# Fitting a nanobody to peptide deformylase

On bacterial peptide deformylase, the nanobody in this study covers a patch of helices, strands and loops where oily side chains sit beside charged ones. Everything said here about structures and binding comes from computer predictions, not measurements.

Target sequence: MPEEKILKIETGAENPILRKKCENIRKITPGIKKLIREMVKISLKKGIGLAANQIGKSLRLFVVTLPIGKEYYINTFINPEIIKTAREQIIDKEGCLSLPNFTAGIKRFNDLTLKYLDENERDKNLEASGLLARVIQHEMDHLNGILICDKQI

Starting nanobody: ELQLVESGGGLVQAGGSLTVSCAASGFRLRGHVMGWSRQAPGKERELVAGIWFLGMITYADTVKGRFTISRDNAKNTLYLQMNSLKPEDTAMYYCARFFFGGKQLPKVDYWGQGTQVTVSG

Structure prediction before any mutation:
């Protein structure tokens, strides 16, 4: 990375960077690993998840940083794909770093299976439910240029 | 309507055991972050046990090894089994559901009415 630079959160429902479909990552370079570390830092300070396009990088990559008591669940999802969902859908409130002062009721699947690469290029499957499933779907939408204002009830 | 209803509190001797339960309605416990908090007179509310996504469980240091949180998804009920009880465990015990609205720290979006646990001796 060039000299230390604070990455800005992209904001606005009409921001073209937030509306563009993100590209798959072909190779996990040292530059990608550095980006992941920066995304985790931002997410720990400001939220519970962050997609790469929210900081101006049109890449199919997001991180999750969920508190567990005094510690955090931290995971990185490269080229993620939801491969299964269960029928049950739950409406709950969501906010978004890219839509300041906006919250809405959003319907999400309560259960999903996600296929992804970790930062070491290993194939992974994750069965998620509840809050984790909601966060994953929120971040997947970012990668497809979809914002919660499109889905509010 | 979303509700959390605690029960099972009461008077118990030091060294004894008690299980409190929390029946949830209006949502499914599976997949939600749930916890038990307690409040003793004159003290702030304290999270004593949490059950998180992926089945991860946390305990406050003061109850670790003595308390066990669990849930029964079929009955939509959360439990706290409390063993080796001490007078300092005396408190109102609250069931809580946590909300993560884009902030680092979770906050409770629903509390139960509480159930009193009193440990004598």
């Amino acid at each position: 990375m060039p000299e230390e630079k604070i990455l800005k959160i992209e904001t606005g429902a009409e921001n073209p960077i937030l509306r563009k479909k993100c590209e798959n990552i072909r190779k996990i370079t040292p530059g990608i690993k550095k980006l992941i570390r920066e995304m985790v830092k931002i997410s720990l300070k400001k939220g519970i998840g962050l997609a790469a396009n929210q900081i101006g990088k049109s890449l199919r990559l997001f991180v999750v940083t969920l508190p567990i008591g005094k510690e955090y669940y931290i995971n990185t999802f490269i080229n993620p794909e939801i491969i299964k969902t269960a029928r049950e859908q739950i409406i709950d409130k969501e906010g978004c770093l890219s839509l300041p002062n906006f919250t809405a009721g959003i319907k999400r699947f309560n259960d999903l299976t996600l296929k992804y690469l970790d930062e070491n290029e290993r194939d992974k499957n994750l069965e998620a439910s509840g809050l984790l499933a909601r966060v994953i779907q929120h971040e997947m939408d970012h990668l497809n240029g979809i914002l919660i204002c499109d889905k509010q009830i | 309507e979303l509700q959390l209803v605690e029960s099972g509190g009461g008077l118990v001797q030091a060294g004894g055991s008690l299980t409190v339960s929390c029946a949830a309605s209006g949502f499914r416990l599976r997949g939600h972050v749930m916890g038990w908090s307690r409040q003793a007179p004159g003290k702030e509310r304290e999270l004593v046990a949490g059950i998180w996504f992926l089945g991860m469980i946390t305990y406050a240091d003061t109850v670790k090894g003595r308390f066990t949180i669990s849930r029964d998804n079929a009955k939509n009920t959360l439990y706290l089994q409390m063993n080796s009880l001490k007078p300092e465990d005396t408190a109102m015990y609250y069931c809580a559901r946590f909300f993560f609205g884009g902030k680092q720290l979770p906050k409770v979006d629903y509390w139960g009415q509480g159930t009193q646990v009193t440990v004598s001796g």

Residues are numbered sequentially along each chain, without an antibody numbering scheme. All three of the nanobody's binding loops reach the target. CDR1 forms salt bridges with the target's Glu88 and Asp111, CDR2 lies against its Leu66 to Gly69 stretch and Tyr73, and CDR3 meets its Ile48, Pro67, Lys93 and Leu131.

Each design adds mutations to the baseline, the best sequence so far.

## 1. Gly31 and Leu54

Proline in place of both Gly31 in CDR1 and Leu54 in CDR2 is predicted to weaken binding. In the baseline, Gly31 makes a backbone hydrogen bond with target Leu131, while Leu54 rests on target Tyr73, Leu126 and Leu132. The variant cannot be placed reliably. Proline restricts the backbone and lacks an amide hydrogen, so it could disturb either loop.

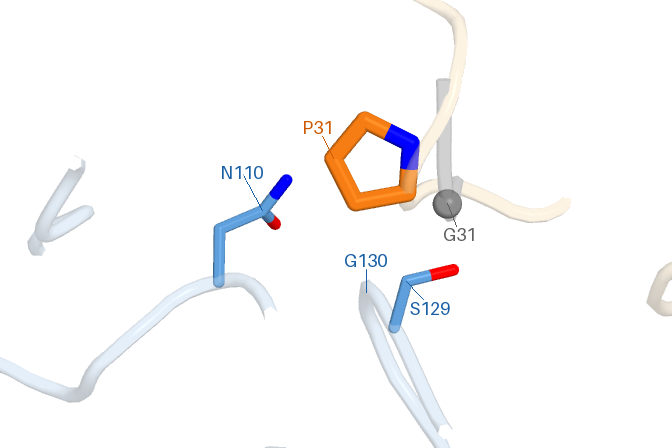
Proline (new, orange) in place of Gly31 (old, gray), overlaid on the baseline pose near target Asn110, Ser129 and Gly130 (blue). In every panel, a dashed line is a polar contact in that particular model; the discussion ignores those that don't recur across predictions.

## 2. Trp52 and Phe53

With tyrosine in place of Trp52 and isoleucine in place of Phe53, predicted affinity decreases sharply. These CDR2 rings cover adjoining ground on the target: Pro67, Ile68 and Gly69 for Trp52, and Leu66, Ile68 and Tyr73 for Phe53. No convincing complex emerges for the variant. Shrinking both may leave too much of this surface uncovered.

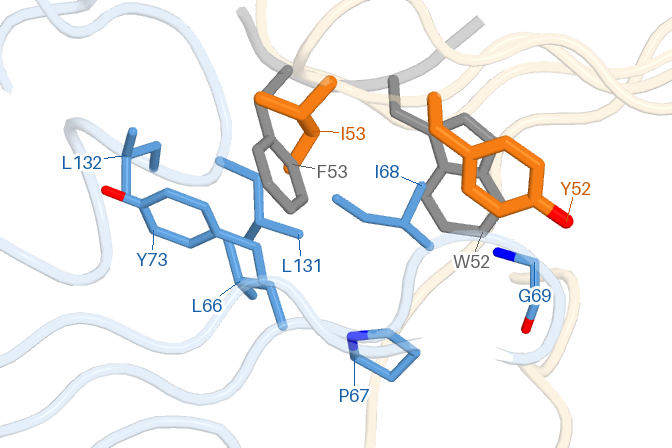
Tyrosine and isoleucine in place of Trp52 and Phe53, near target Leu66 to Gly69 and Tyr73.

## 3. Trp52 and Gln104

Serine in place of Trp52, with tyrosine in place of Gln104 in CDR3, is expected to hurt. Gln104 only grazes target Lys46, whereas Trp52 lies across target Pro67 to Gly69. Losing the large ring is a plausible cause, but the new binding geometry is uncertain and the two effects cannot be separated.

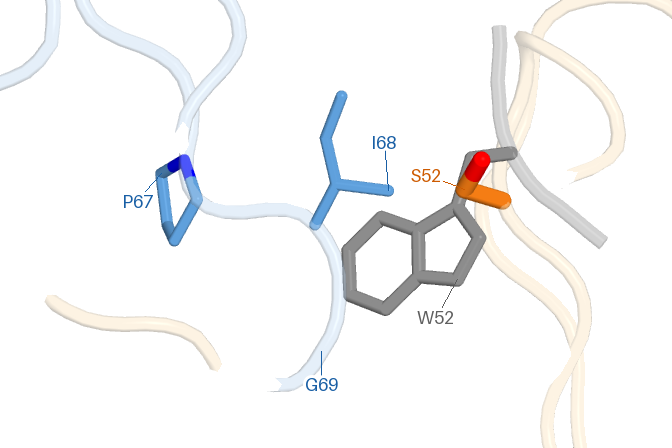
Serine in place of Trp52, beside target Pro67, Ile68 and Gly69.

## 4. Phe100 and Lys103

In CDR3, valine in place of Phe100 and serine in place of Lys103 are predicted to diminish binding. Phe100 touches the target's Ile48, Pro67 and Leu131, while Lys103 just brushes its Gly47. Valine may be too short to span those hydrophobic residues, though there is no dependable pose to confirm it.

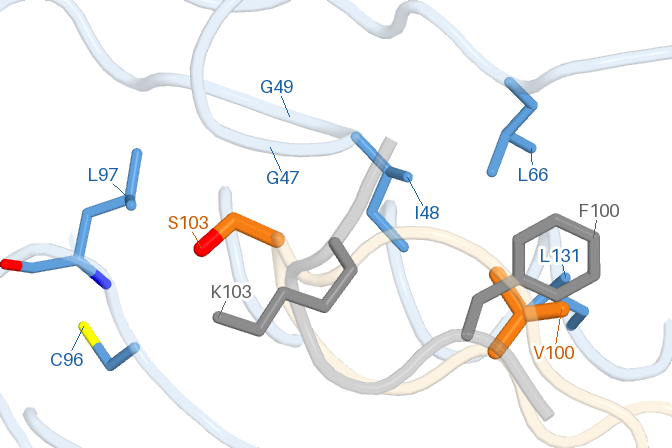
Valine and serine in place of Phe100 and Lys103, overlaid on the baseline pose near target Gly47, Ile48 and Leu131.

## 5. Gly31 and Gln104

Tyrosine in place of Gly31 and proline in place of Gln104 are predicted to boost binding greatly. Where glycine offers a backbone hydrogen bond to target Leu131, Tyr31 settles against target Asn110, Asp111, Ser129 and Gly130 and hydrogen-bonds to Asp111. A ring tipped with a hydroxyl suits such a polar patch.

Position 104 stays peripheral, trading a light touch on target Lys46 for equally light ones on Pro67 and Tyr72. Elsewhere, nanobody Arg28 loses its packing against target Glu88, and nanobody Arg97 its salt bridge with target Asp92. The contacts point toward Tyr31, but neither mutation is tested alone. Both enter the baseline.

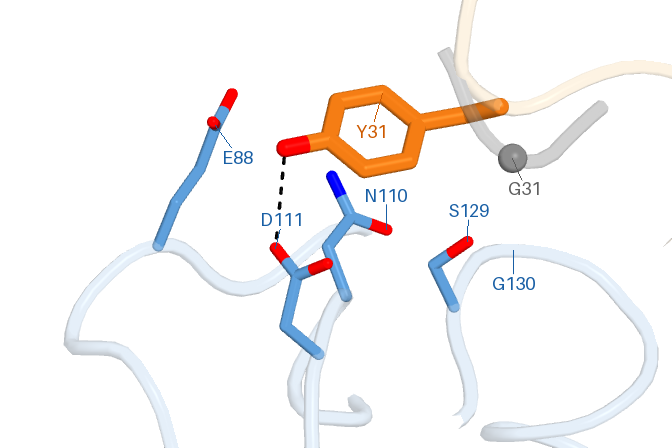
Tyrosine in place of Gly31, among target Glu88, Asn110, Asp111, Ser129 and Gly130.

## 6. Phe100 and Pro106

With asparagine in place of Phe100 and aspartate in place of Pro106, predicted affinity decreases. Both original CDR3 residues lean on target Pro67. Afterward the nanobody shifts, Asn100 retains only target Leu131, and Asp106 finds no lasting partner. Small polar groups are probably poor substitutes against Pro67's nonpolar ring.

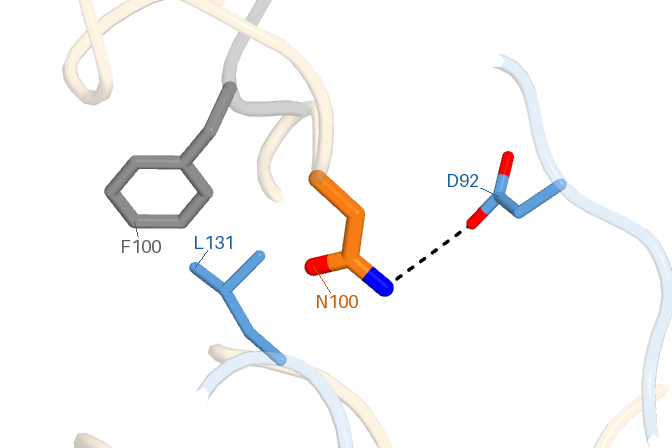
Asparagine in place of Phe100 near target Asp92 and Leu131, with the baseline overlaid on the new pose.

## 7. Trp52 and Phe100

Tyrosine in place of both Trp52 and Phe100 is predicted to strengthen binding. Tyr52 gives up packing against target Pro67 and Gly69, but keeps Ile68 and hydrogen-bonds to the Gly69 backbone. Tyr100 keeps target Pro67 and Leu131, adds Leu66, and hydrogen-bonds to the Pro67 backbone.

Tyrosine seems to suit this stretch by covering oily side chains while also engaging the backbone. Both mutations join the baseline. Tyr52's presence here casts suspicion on Ile53 in design 2, although the surrounding sequence differs.

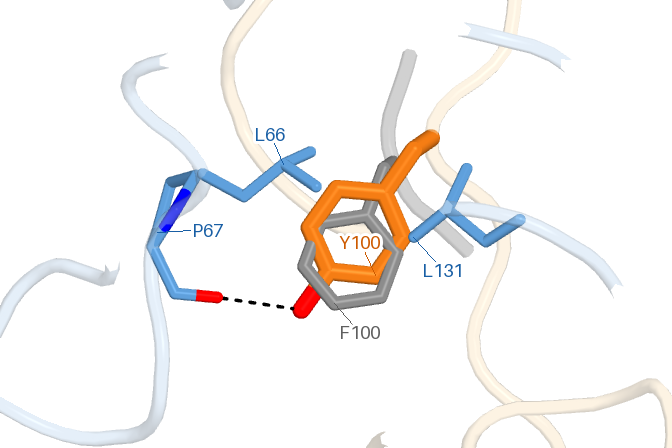
Tyrosine in place of Phe100, beside target Leu66, Pro67 and Leu131.

## 8. Tyr52 and Gly101

Arginine in place of Tyr52 and serine in place of Gly101 are expected to hurt badly. Tyr52 holds target Ile68 and Gly69, while Gly101 in CDR3 hardly reaches target Lys93. The variant has no well-defined pose. A flexible, charged chain may replace the ring poorly, and serine may restrict a loop that needs glycine's freedom.

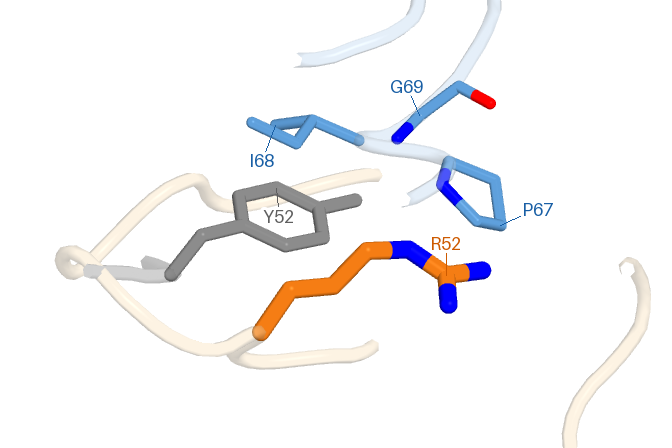
Arginine in place of Tyr52, near target Pro67, Ile68 and Gly69.

## 9. Arg28 and Arg30

Lysine in place of Arg28 and phenylalanine in place of Arg30, both in CDR1, leave predicted affinity about the same. Lys28 preserves the salt bridge with target Glu88. Phe30 exchanges a bridge with target Asp111 for packing against Ser129, and nanobody Pro106 slips off target Pro67. The Asp111 bridge thus looks replaceable, but the baseline stays.

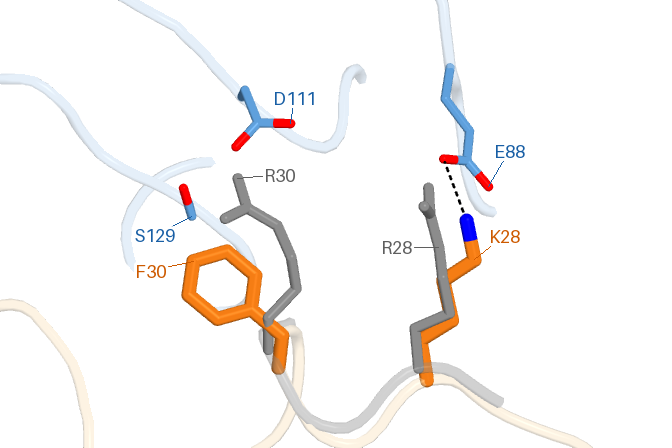
Lysine and phenylalanine in place of Arg28 and Arg30, with target Glu88, Asp111 and Ser129.

## 10. Pro104 and Pro106

Glutamate in place of Pro104 and asparagine in place of Pro106 are predicted to weaken binding. The prolines sit against target Gly47 and Pro67, respectively. Glu104 makes no consistent contact, and Asn106 only skims target Pro67 and Gly69. Losing both contacts at once, or loosening CDR3, could account for the decline.

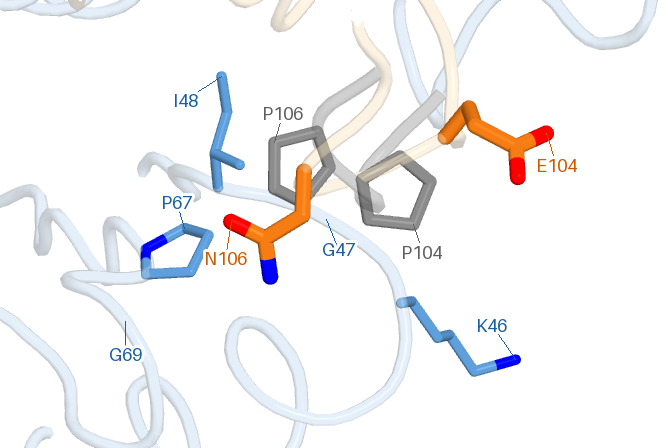
Glutamate and asparagine in place of Pro104 and Pro106, near target Lys46 to Ile48, Pro67 and Gly69.

## 11. Arg28 and Met56

Threonine in place of Arg28 and leucine in place of Met56 are expected to make little difference. In CDR2, leucine covers target Ile68 and Tyr73 just as the similarly hydrophobic methionine does. Thr28 loses the salt bridge with target Glu88, suggesting that this pairing contributes little. Neither mutation is kept.

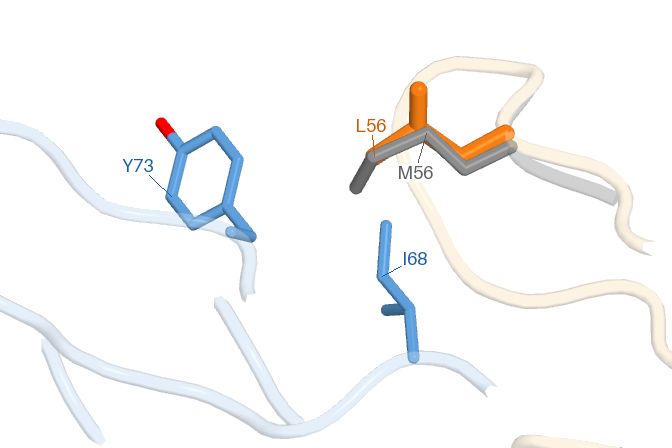
Leucine in place of Met56, beside target Ile68 and Tyr73.

## 12. Thr58 and Gly102

With serine in place of Thr58 in CDR2 and methionine in place of Gly102 in CDR3, predicted affinity increases. Ser58 maintains threonine's contact with target Ile68. Gly102 scarcely meets target Gly95, but Met102 reaches in among the target's Ile48, Glu94, Gly95, Val135 and His138, where its flexible, nonpolar chain appears to fill unused space.

Nearby, nanobody Gly101 gains a backbone hydrogen bond with target Gly95 and nanobody Phe99 gains packing against target Asp92, while nanobody Pro106 leaves target Pro67. The new contacts cluster around Met102, though the result belongs to the pair, and both carry forward.

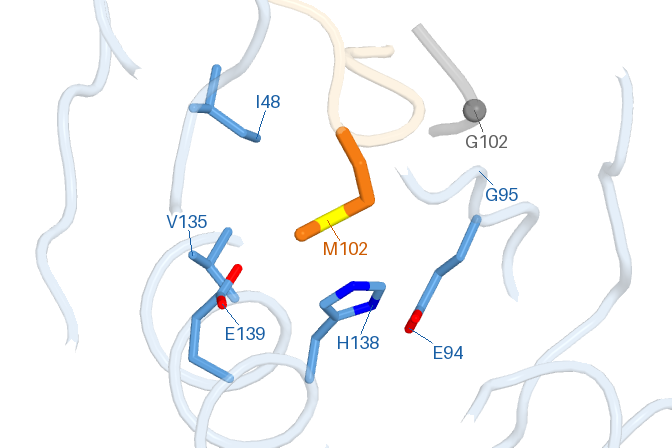
Methionine in place of Gly102 among target Ile48, Glu94, Gly95, Val135 and His138, with the previous baseline overlaid on the new pose.

## 13. Arg30 and Tyr52

Glutamine in place of Arg30 and asparagine in place of Tyr52 are predicted to diminish binding severely. They remove the charge paired with target Asp111 and the ring on target Ile68, and no trustworthy pose remains. Since design 9 tolerates losing Arg30, the missing tyrosine is the likelier cause.

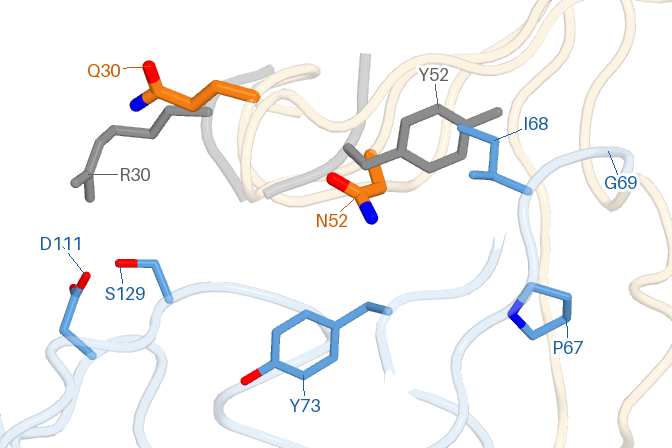
Glutamine and asparagine in place of Arg30 and Tyr52, with target Ile68, Gly69, Asp111 and Ser129.

## 14. Ile57 and Pro104

With threonine in place of Ile57 and glutamine in place of Pro104, predicted binding is essentially unchanged. Either residue at CDR2 position 57 merely grazes target Ile68. Gln104 swaps proline's packing on target Lys46 and Gly47 for faint contact with Lys46 and Ile48. Nanobody Lys103 picks up target Leu97, perhaps compensating. The baseline stands.

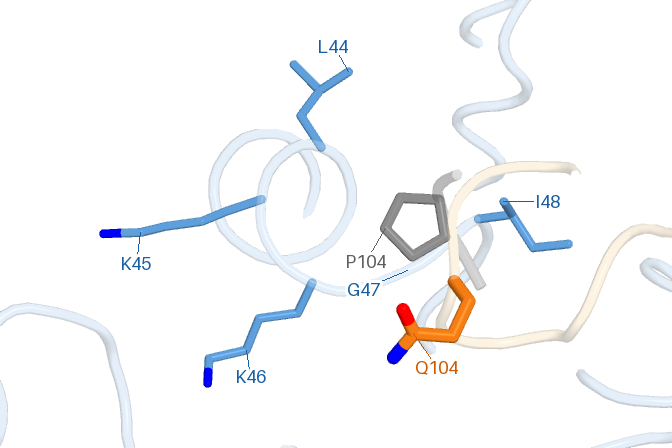
Glutamine in place of Pro104, alongside target Leu44 to Ile48.

## 15. Tyr31 and Tyr52

Tryptophan in place of Tyr31 and arginine in place of Tyr52 are predicted to weaken binding greatly. The tyrosines hydrogen-bond to target Asp111 and Gly69, respectively, and without them the nanobody's placement is unresolved. Arg52 also accompanies the steep drop in design 8, so this says little about tryptophan at position 31.

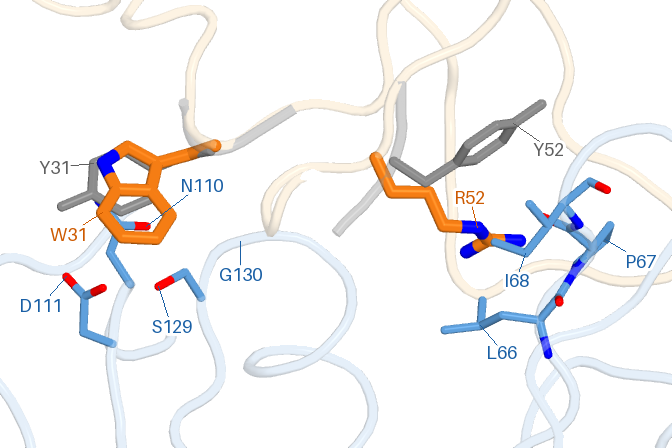
Tryptophan and arginine in place of Tyr31 and Tyr52, overlaid on the baseline pose near target Pro67, Ile68, Asn110 and Asp111.

## 16. Arg30 and Phe53

With glutamate in place of Arg30 and asparagine in place of Phe53, predicted affinity decreases steeply. Phe53 nestles among target Leu66, Ile68, Tyr73 and Leu132. Asn53 instead touches target Leu131 and Leu132 and hydrogen-bonds to their backbone, which may not repay the lost hydrophobic contact.

Glu30 has no stable partner and may be repelled by target Asp111, formerly paired with Arg30. Nanobody Tyr31 also leaves target Asp111 and Ser129, gaining a hydrogen bond to Glu88 and packing against Ile90. Either mutation could contribute.

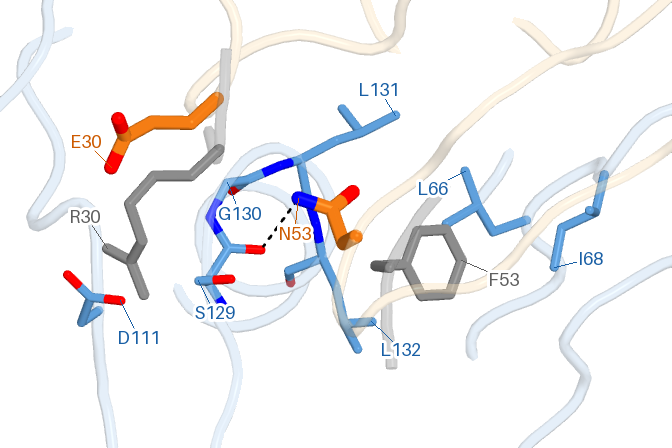
Glutamate and asparagine in place of Arg30 and Phe53, with target Leu66, Ile68, Asp111, Leu131 and Leu132.

## 17. Ile57 and Phe99

Alanine in place of Ile57 and tyrosine in place of Phe99 are expected to hurt. Position 57 stays in marginal contact with target Ile68. In CDR3, Tyr99 keeps target Lys93 but loses Asp92, and neighboring Tyr100 loses target Leu66. The added hydroxyl may nudge the loop, although an effect of alanine cannot be excluded.

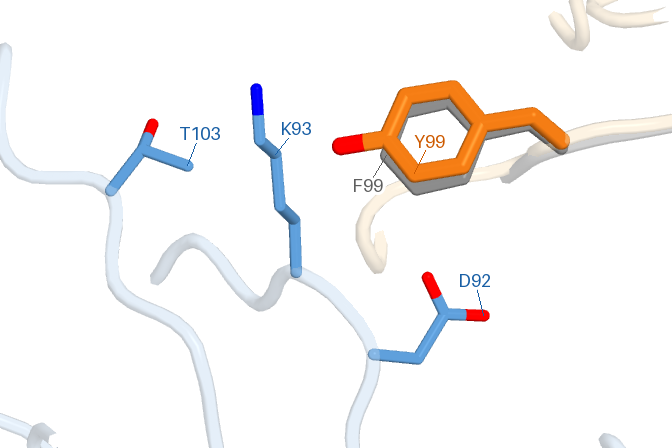
Tyrosine in place of Phe99, near target Asp92, Lys93 and Thr103.

## What this target wants from a binder

Design 12 is the best overall, and it far outperforms the starting nanobody in silico. It carries Tyr31, Tyr52, Ser58, Tyr100 and Met102.

Final sequence: ELQLVESGGGLVQAGGSLTVSCAASGFRLRYHVMGWSRQAPGKERELVAGIYFLGMISYADTVKGRFTISRDNAKNTLYLQMNSLKPEDTAMYYCARFFYGMKPLPKVDYWGQGTQVTVSG

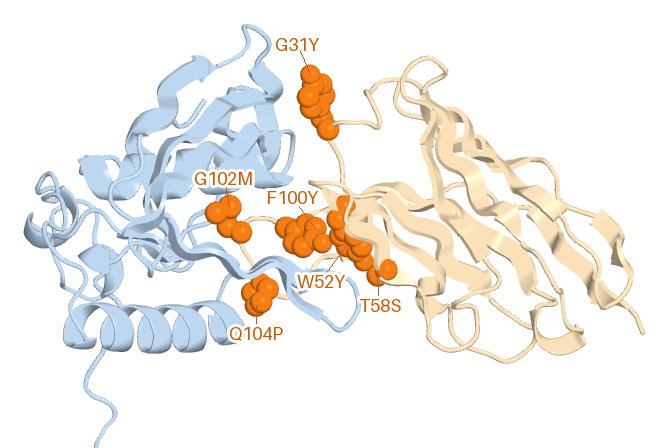
The final complex, with the target in pale blue, the nanobody in pale orange and side chains that differ from the start as orange spheres.

Because the mutations come in pairs, preferences at single positions are inferences. The predictions favor aromatic and hydrophobic cover over the target's Leu66 to Ile68, Tyr73, Leu131 and Leu132. On the nanobody, that means phenylalanine at 53, nonpolar chains at 54 and 56, and tyrosines at 52 and 100 that also hydrogen-bond to the target backbone.

They also favor two larger residues where the starting nanobody has glycine: tyrosine at 31, against the polar patch around target Asp111, and methionine at 102, reaching toward target Val135 and His138. Nanobody positions 28, 30, 57 and 104 accept some substitutions, and either CDR1 salt bridge appears individually dispensable.

The predictions disfavor designs that trade the rings at 52, 53 or 100 for small or charged side chains. They also argue for caution with prolines at 31 and 54, a negative charge at 30, tyrosine at 99 and polar replacements for Pro106. On this surface, new hydrogen bonds look most useful when the hydrophobic cover is kept.